How can a small helical protein grip a surface where oily and charged groups lie side by side? This site on an MmcQ-like protein from Vibrionaceae mixes hydrophobic residues, aromatic rings, lysines and aspartates across its strands and loops. Covering nonpolar surface is generally favorable, but a polar group stripped of water needs a new partner. All structures and binding effects described here are predicted by computer; none was measured at the bench.

The target sequence: MMRSAMNKEQIIEFILTLPEAELDYPFGTDVMVFKVLGKMFALIIVNDGIVDINLKGAPADNEALASMFTAIRPGYHMNKKHWITVSVTEEIEDGMLKGLIDRSYDLVVAKLKKADRERLAIHR

The starting minibinder, 89 residues long: SMTVKERLEAIFQRARRLFFALIRYKSPDVAGYRAYRRELRRLRREARRAKAEGDTPEAREKLKRVESLIELLEELLEDAEADAAEAAQ

This is the structural model for those sequences.
Amino acid sequence: MMRSAMNKEQIIEFILTLPEAELDYPFGTDVMVFKVLGKMFALIIVNDGIVDINLKGAPADNEALASMFTAIRPGYHMNKKHWITVSVTEEIEDGMLKGLIDRSYDLVVAKLKKADRERLAIHR
Amino acid sequence: SMTVKERLEAIFQRARRLFFALIRYKSPDVAGYRAYRRELRRLRREARRAKAEGDTPEAREKLKRVESLIELLEELLEDAEADAAEAAQ
């Protein structure tokens, strides 16, 4: 019972290790948008100390995750089976969260132009 | 006759409402996406008018933030429209 959920600062630090990840605060400190080459791959919203992170994923994987974890549900984006919302609680192990973040980043990068994908892969 | 500063604040608040609509609402139908696209075009027009009229340091900084937010909204809307088109397959 010693380990708790990743806090906001730890999550930000991890995301910013991803190649060319950039952070923007469009409405102050409670909404954080993370982009790679102008494409959003993560969105953090903090409500009353609860950290929710929105991440892209394949629809089948997202459906399975939402059925397995109470902390995971279909994402904020309406009509998009490609996003989940993860409430960062003790149910979500650090490695699992980092893996979901990696998954989202890689999916967004996969849709970039070839030259950009190759440049980002050098640092991956 | 609103000042440039008041106009930019109004644009920012409308952009904020559109952001949360894109984040929190269940998927709109085609008419809903057209309405979002129309609102974004209106925000761009109003920002261009404010740019042409404003020239204080405060107005320039607010305009930069408004323009950045409009770019984010464009990305969110494009992503939502693309996913809706794929889901219709």

Each mutant is built from the best design so far, the incumbent, and compared with it. All substitutions are in the binder.

Problem: What does F19Y do in helix 1?

Solution: Predicted binding is far weaker. F19 lies against the target's F27, V31 and L43, whereas the mutant cannot be placed reliably. The added hydroxyl probably lacks a partner in this oily patch.

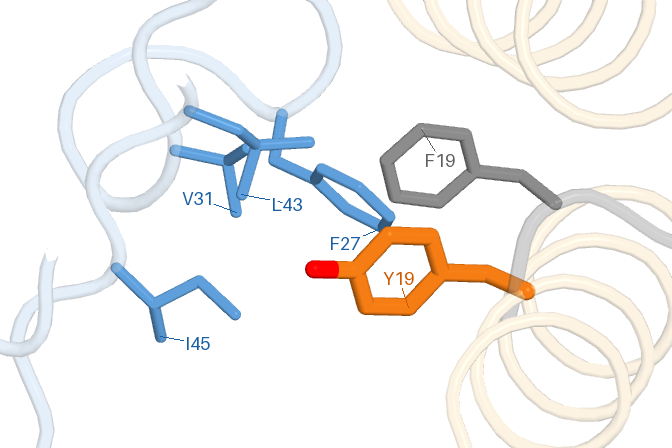
F19Y beside target F27, V31, L43 and I45, with the old side chain gray, the new one orange and target residues blue. Throughout, dashed lines are the polar contacts of just the one model drawn; only those that persist from model to model count as bonds in the text.

Problem: How does L76E, in helix 3, fare?

Solution: It is predicted to bind worse. L76 touches target M40, and with glutamate no trustworthy complex emerges. Burying a charge beside methionine is a likely cost.

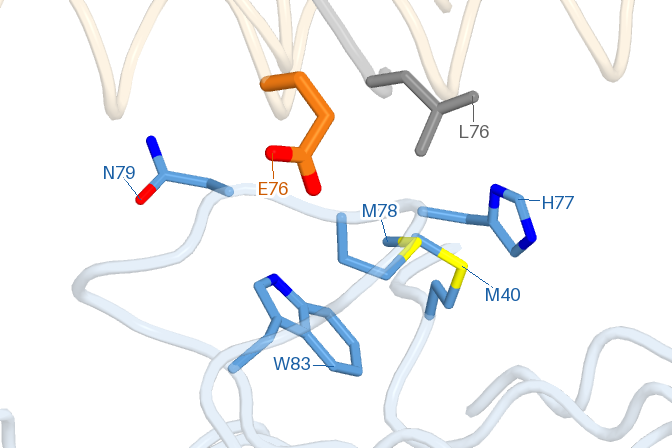
L76E near target M40, H77 and M78.

Problem: What follows from L69Q and D79E, both in helix 3?

Solution: The mutant is predicted to bind better and becomes the incumbent. Q69 keeps leucine's contact with target F27, while also touching target P26 and hydrogen bonding to its backbone. The longer E79 trades a hydrogen bond to target W83 for a salt bridge with K56 and contact with N79. Binder E71 also pairs with target K35. Either substitution, or both, could explain the gain.

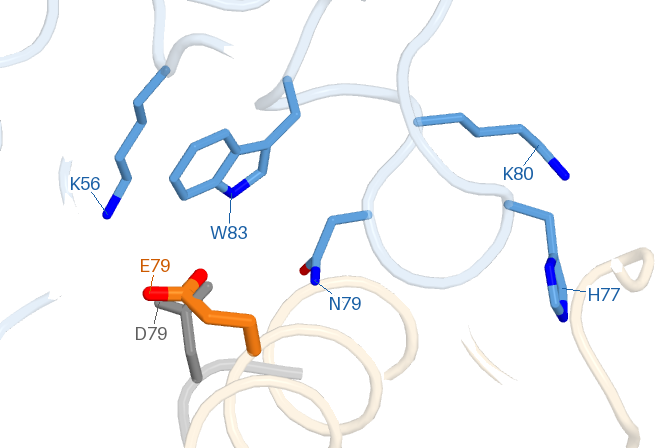
D79E among target K56, N79 and W83.

Problem: What about K26L, in a binder loop, with L76V?

Solution: The pair ranks lower. K26 only grazes target H77, while L26 rests against Y76. Binder position 76 moves from target Y76 to H77, and binder R65 loses its hydrogen bond to the backbone of target Y25. Valine may be too short, but neither substitution is isolated.

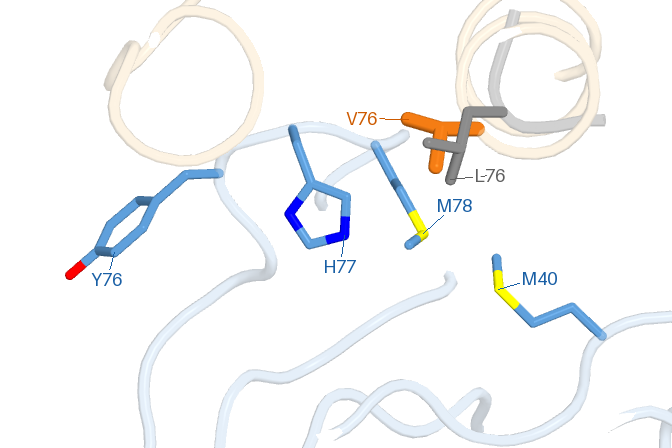
L76V beside target M40, Y76 and H77.

Problem: How do K26S and Q69K fare together?

Solution: They come out far behind in the prediction. No dependable pose remains to compare with Q69's fit against target P26 and F27. Since K26 makes so little contact, the new charge at 69 is the likelier cause.

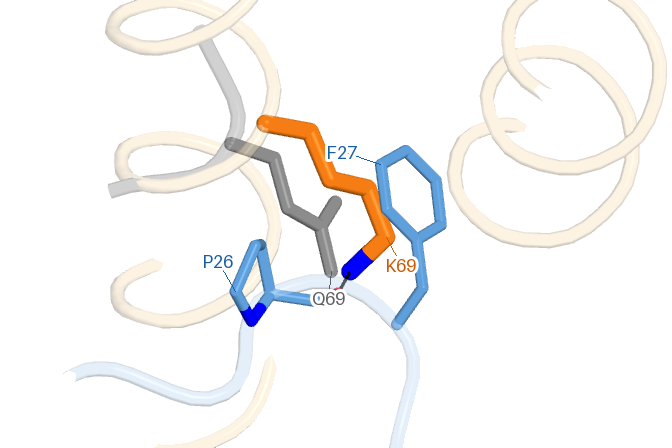
Q69K next to target P26 and F27.

Problem: What happens with L22S in helix 1 and A80H in helix 3?

Solution: Predicted binding is about the same, so the incumbent stays. Both original residues touch target M78; S22 merely brushes target H77, and H80 finds no lasting partner. The M78 contacts may be dispensable, or offset by new ones such as binder F20 against target V31.

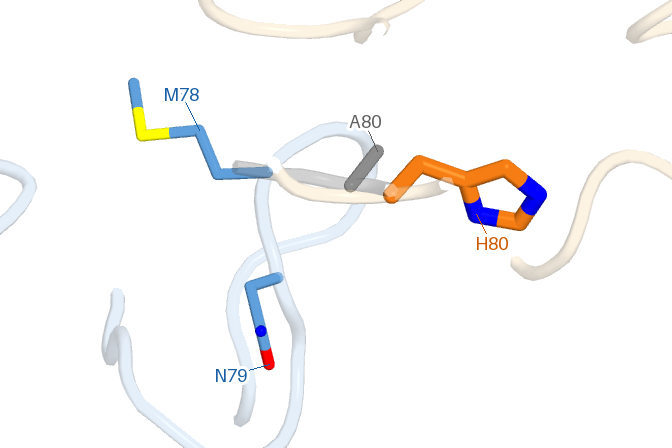
A80H near target M78 and N79.

Problem: What does F19I do alongside D83L in helix 3?

Solution: This mutant is predicted to bind far more weakly. In the incumbent, F19 meets target F27 and V31, and D83 meets target N79; the mutant has no convincing placement. Losing the flat ring is a plausible cause, though D83L may contribute.

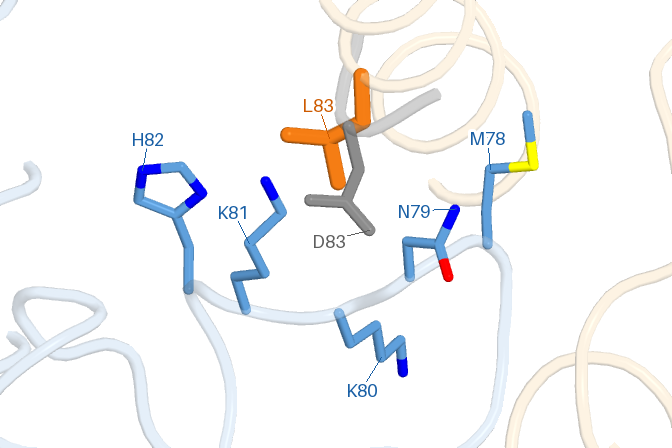
D83L beside the target loop from M78 to H82.

Problem: How does D83R fare alone?

Solution: Predicted binding is weaker. Where aspartate touches target N79, arginine lies against target H82 and hydrogen bonds to it. Elsewhere, binder E71 loses its salt bridge with target K35, and binder E75 its packing against M40. Nearby target lysines may make a positive charge unwelcome.

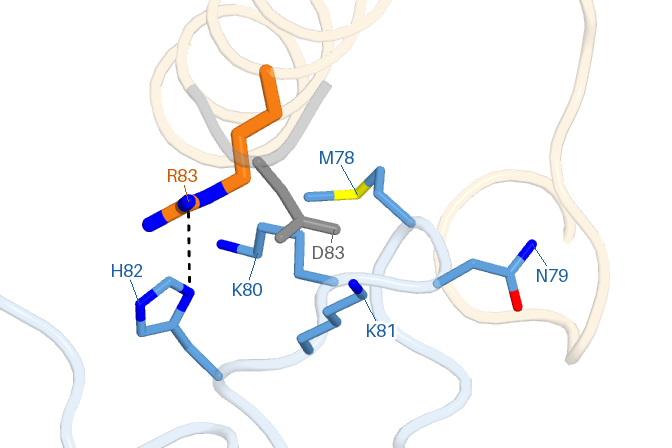
D83R near target N79, K80, K81 and H82.

Problem: What comes of E75Q with D83Q in helix 3?

Solution: The prediction is essentially unchanged, and neither is kept. Q75 trades packing against target M40 for hydrogen bonds to the backbone of G38 and M40. Q83 bonds to the target backbone at M78, K80 and K81. Binder E71's salt bridge disappears, however, and new hydrogen bonds may only repay the cost of displacing water.

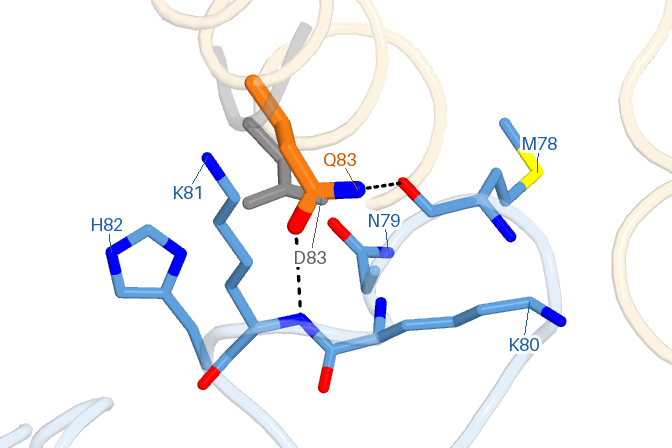
D83Q alongside target M78, N79, K80 and K81.

Problem: What does L72V do in helix 3?

Solution: It is predicted to bind more tightly and is carried forward. Valine keeps leucine's contacts with target F27 and V33, while binder L76 takes over at M40. Binder L73 now reaches target F27, and binder R16 forms a salt bridge with D30. The smaller side chain may let its neighbors settle closer.

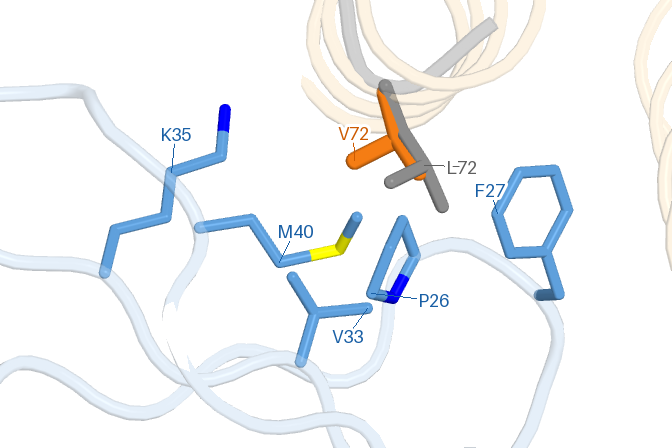
L72V among target F27, V33 and M40.

Problem: How about F20A in helix 1 with L73Y in helix 3?

Solution: The mutant ranks lower. Alanine gives up F20's contact with target V31, while Y73 touches target F27 as leucine does. Binder F12 leaves F27, and binder R16 loses its bonds to F27 and D30. Either substitution could be unsettling helix 1.

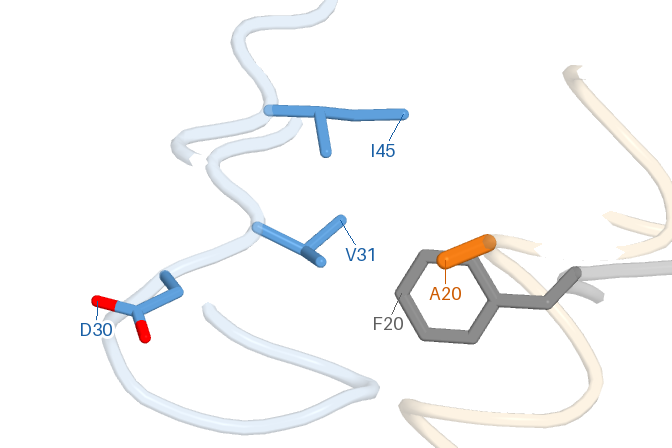
F20A near target D30, V31 and I45.

Problem: What does K26P do in the loop?

Solution: It ranks about level, and the incumbent stands. Lysine's backbone hydrogen bond to target H77 gives way to a glancing contact with Y76, while binder I23 picks up H77. That bond seems to matter little.

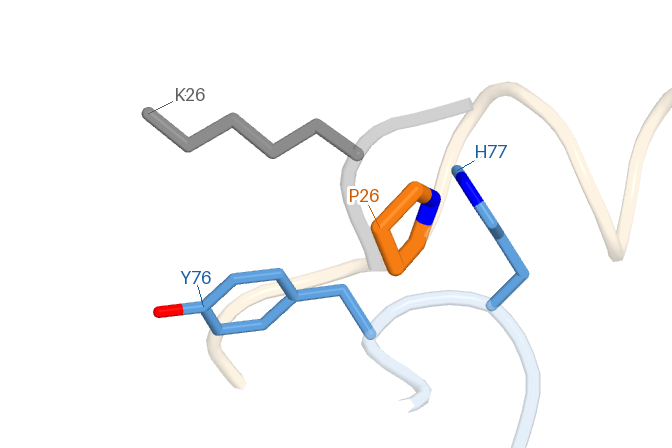
K26P beside target Y76 and H77.

Problem: How does Q69E fare?

Solution: It is predicted to bind far worse. Glutamate still lies against target P26 and F27, but the hydrogen bond to the P26 backbone is gone. Glutamine's amide can donate to a carbonyl oxygen; a carboxylate of similar shape cannot, and probably leaves an unpaired charge in the interface.

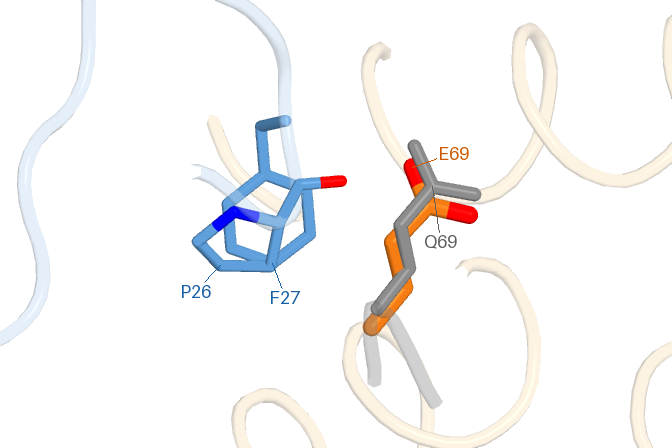
Q69E with target P26 and F27.

Problem: What follows from R65F and Q69R in helix 3?

Solution: Predicted binding is far weaker. F65 loses arginine's hydrogen bond to the backbone of target Y25, and binder S68 loses its bond to D24. R69 reproduces glutamine's contacts, including the bond to target P26. The lost bonds or the bulk and charge at 69 could be responsible.

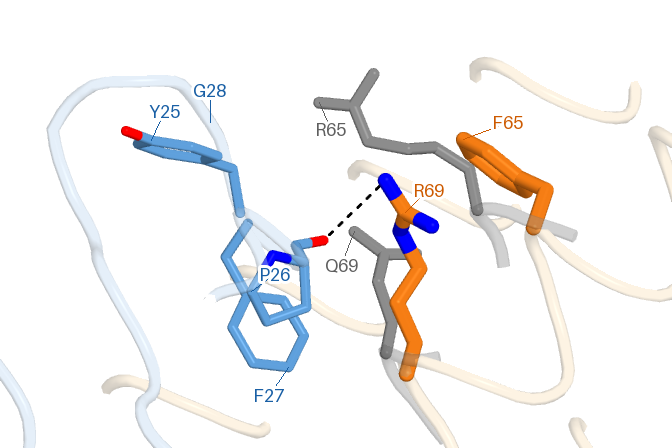
Q69R and R65F near target Y25, P26 and F27.

Problem: What does I23L do in helix 1?

Solution: Predicted binding hardly moves, so isoleucine stays. Contact shifts from target M78 to L43 and Y76, apparently an even exchange of hydrophobic surface.

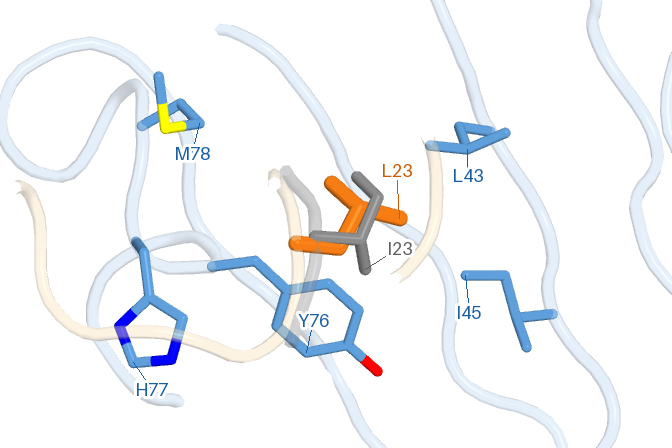
I23L among target L43, Y76 and M78.

Problem: How does R24Y, in helix 1, fare?

Solution: It comes out ahead in the prediction and becomes the incumbent. Arginine only skims target N47, Y76 and H77, whereas tyrosine rests on I45, plausibly extending the hydrophobic interface. Binder E86 also gains a salt bridge with target K81.

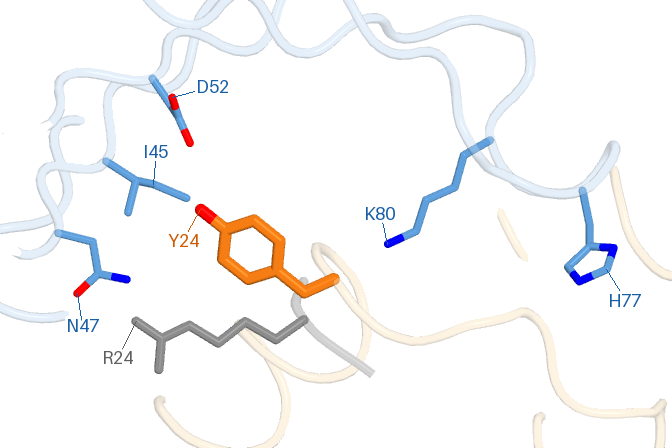
R24Y beside target I45, N47 and H77.

Problem: What happens with A15K and F19W in helix 1?

Solution: The pair ranks far lower. The binder shifts, and W19 meets target M78 instead of F27, V31, L43 and I45. K15 loses alanine's faint contact with target F27. Tryptophan is probably too large for the patch, though lysine may share the blame.

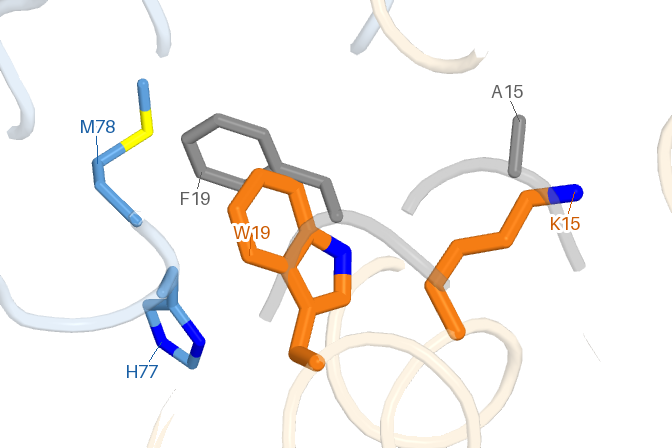
F19W and A15K near target H77 and M78, with the old binder overlaid on the new pose.

Problem: What does A80G do?

Solution: It is predicted to bind worse. Neither residue holds a stable target contact, so direct contacts do not explain this. The binder nevertheless moves, and its F12 and R16 lose interactions at target F27 and D30. Glycine may loosen helix 3.

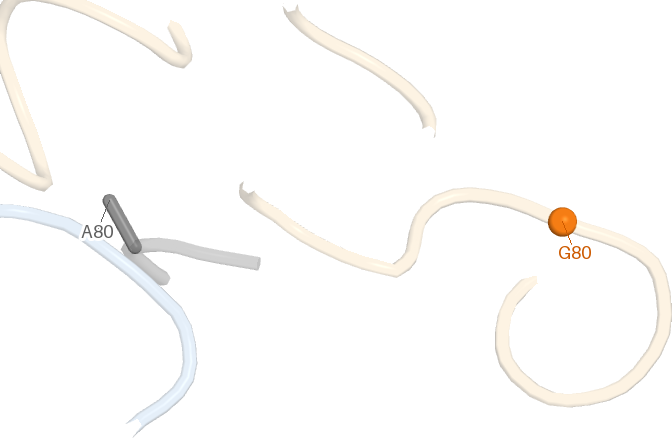
A80G with the old binder overlaid on the new pose and no target residue close enough to draw.

The best design overall carries R24Y, L69Q, L72V and D79E. It is predicted to bind far better than the start, with a confidently modelled interface.

Its sequence: SMTVKERLEAIFQRARRLFFALIYYKSPDVAGYRAYRRELRRLRREARRAKAEGDTPEAREKLKRVESQIEVLEELLEEAEADAAEAAQ

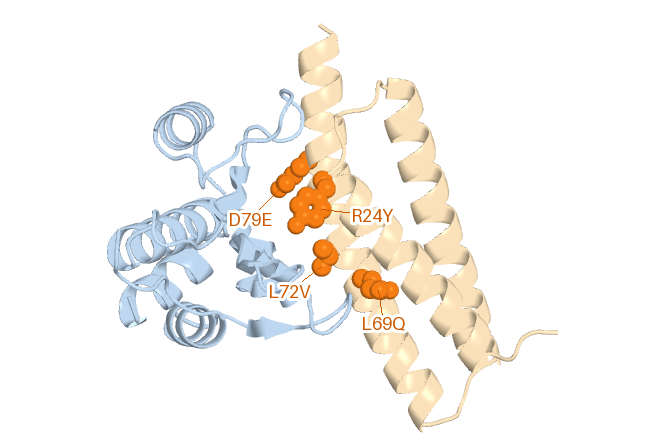
The final complex, with the target pale blue, the binder pale orange and side chains that differ from the start as orange spheres.

The predictions favor a binder that surrounds target F27, here using F12, R16, F19, Q69, V72 and L73. At binder position 19 they favor phenylalanine, which also covers target V31, L43 and I45. At 69 they favor glutamine, a neutral donor to the backbone of target P26. Compact valine suits 72, leucine suits 76 beside target M40, and tyrosine at 24 extends the packing onto target I45. Around this core, the binder's R16, E71, E79 and E86 pair with the target's D30, K35, K56 and K81, respectively.

The clearest things to avoid are a hydroxyl on the ring at 19, glutamate at 69 or 76, arginine at 83 and glycine at 80. Other shapes at 19 and positive charges at 69 also look unfavorable, though they appear only in combined mutants. Binder positions 23 and 26 tolerate leucine and proline, respectively, with little predicted effect.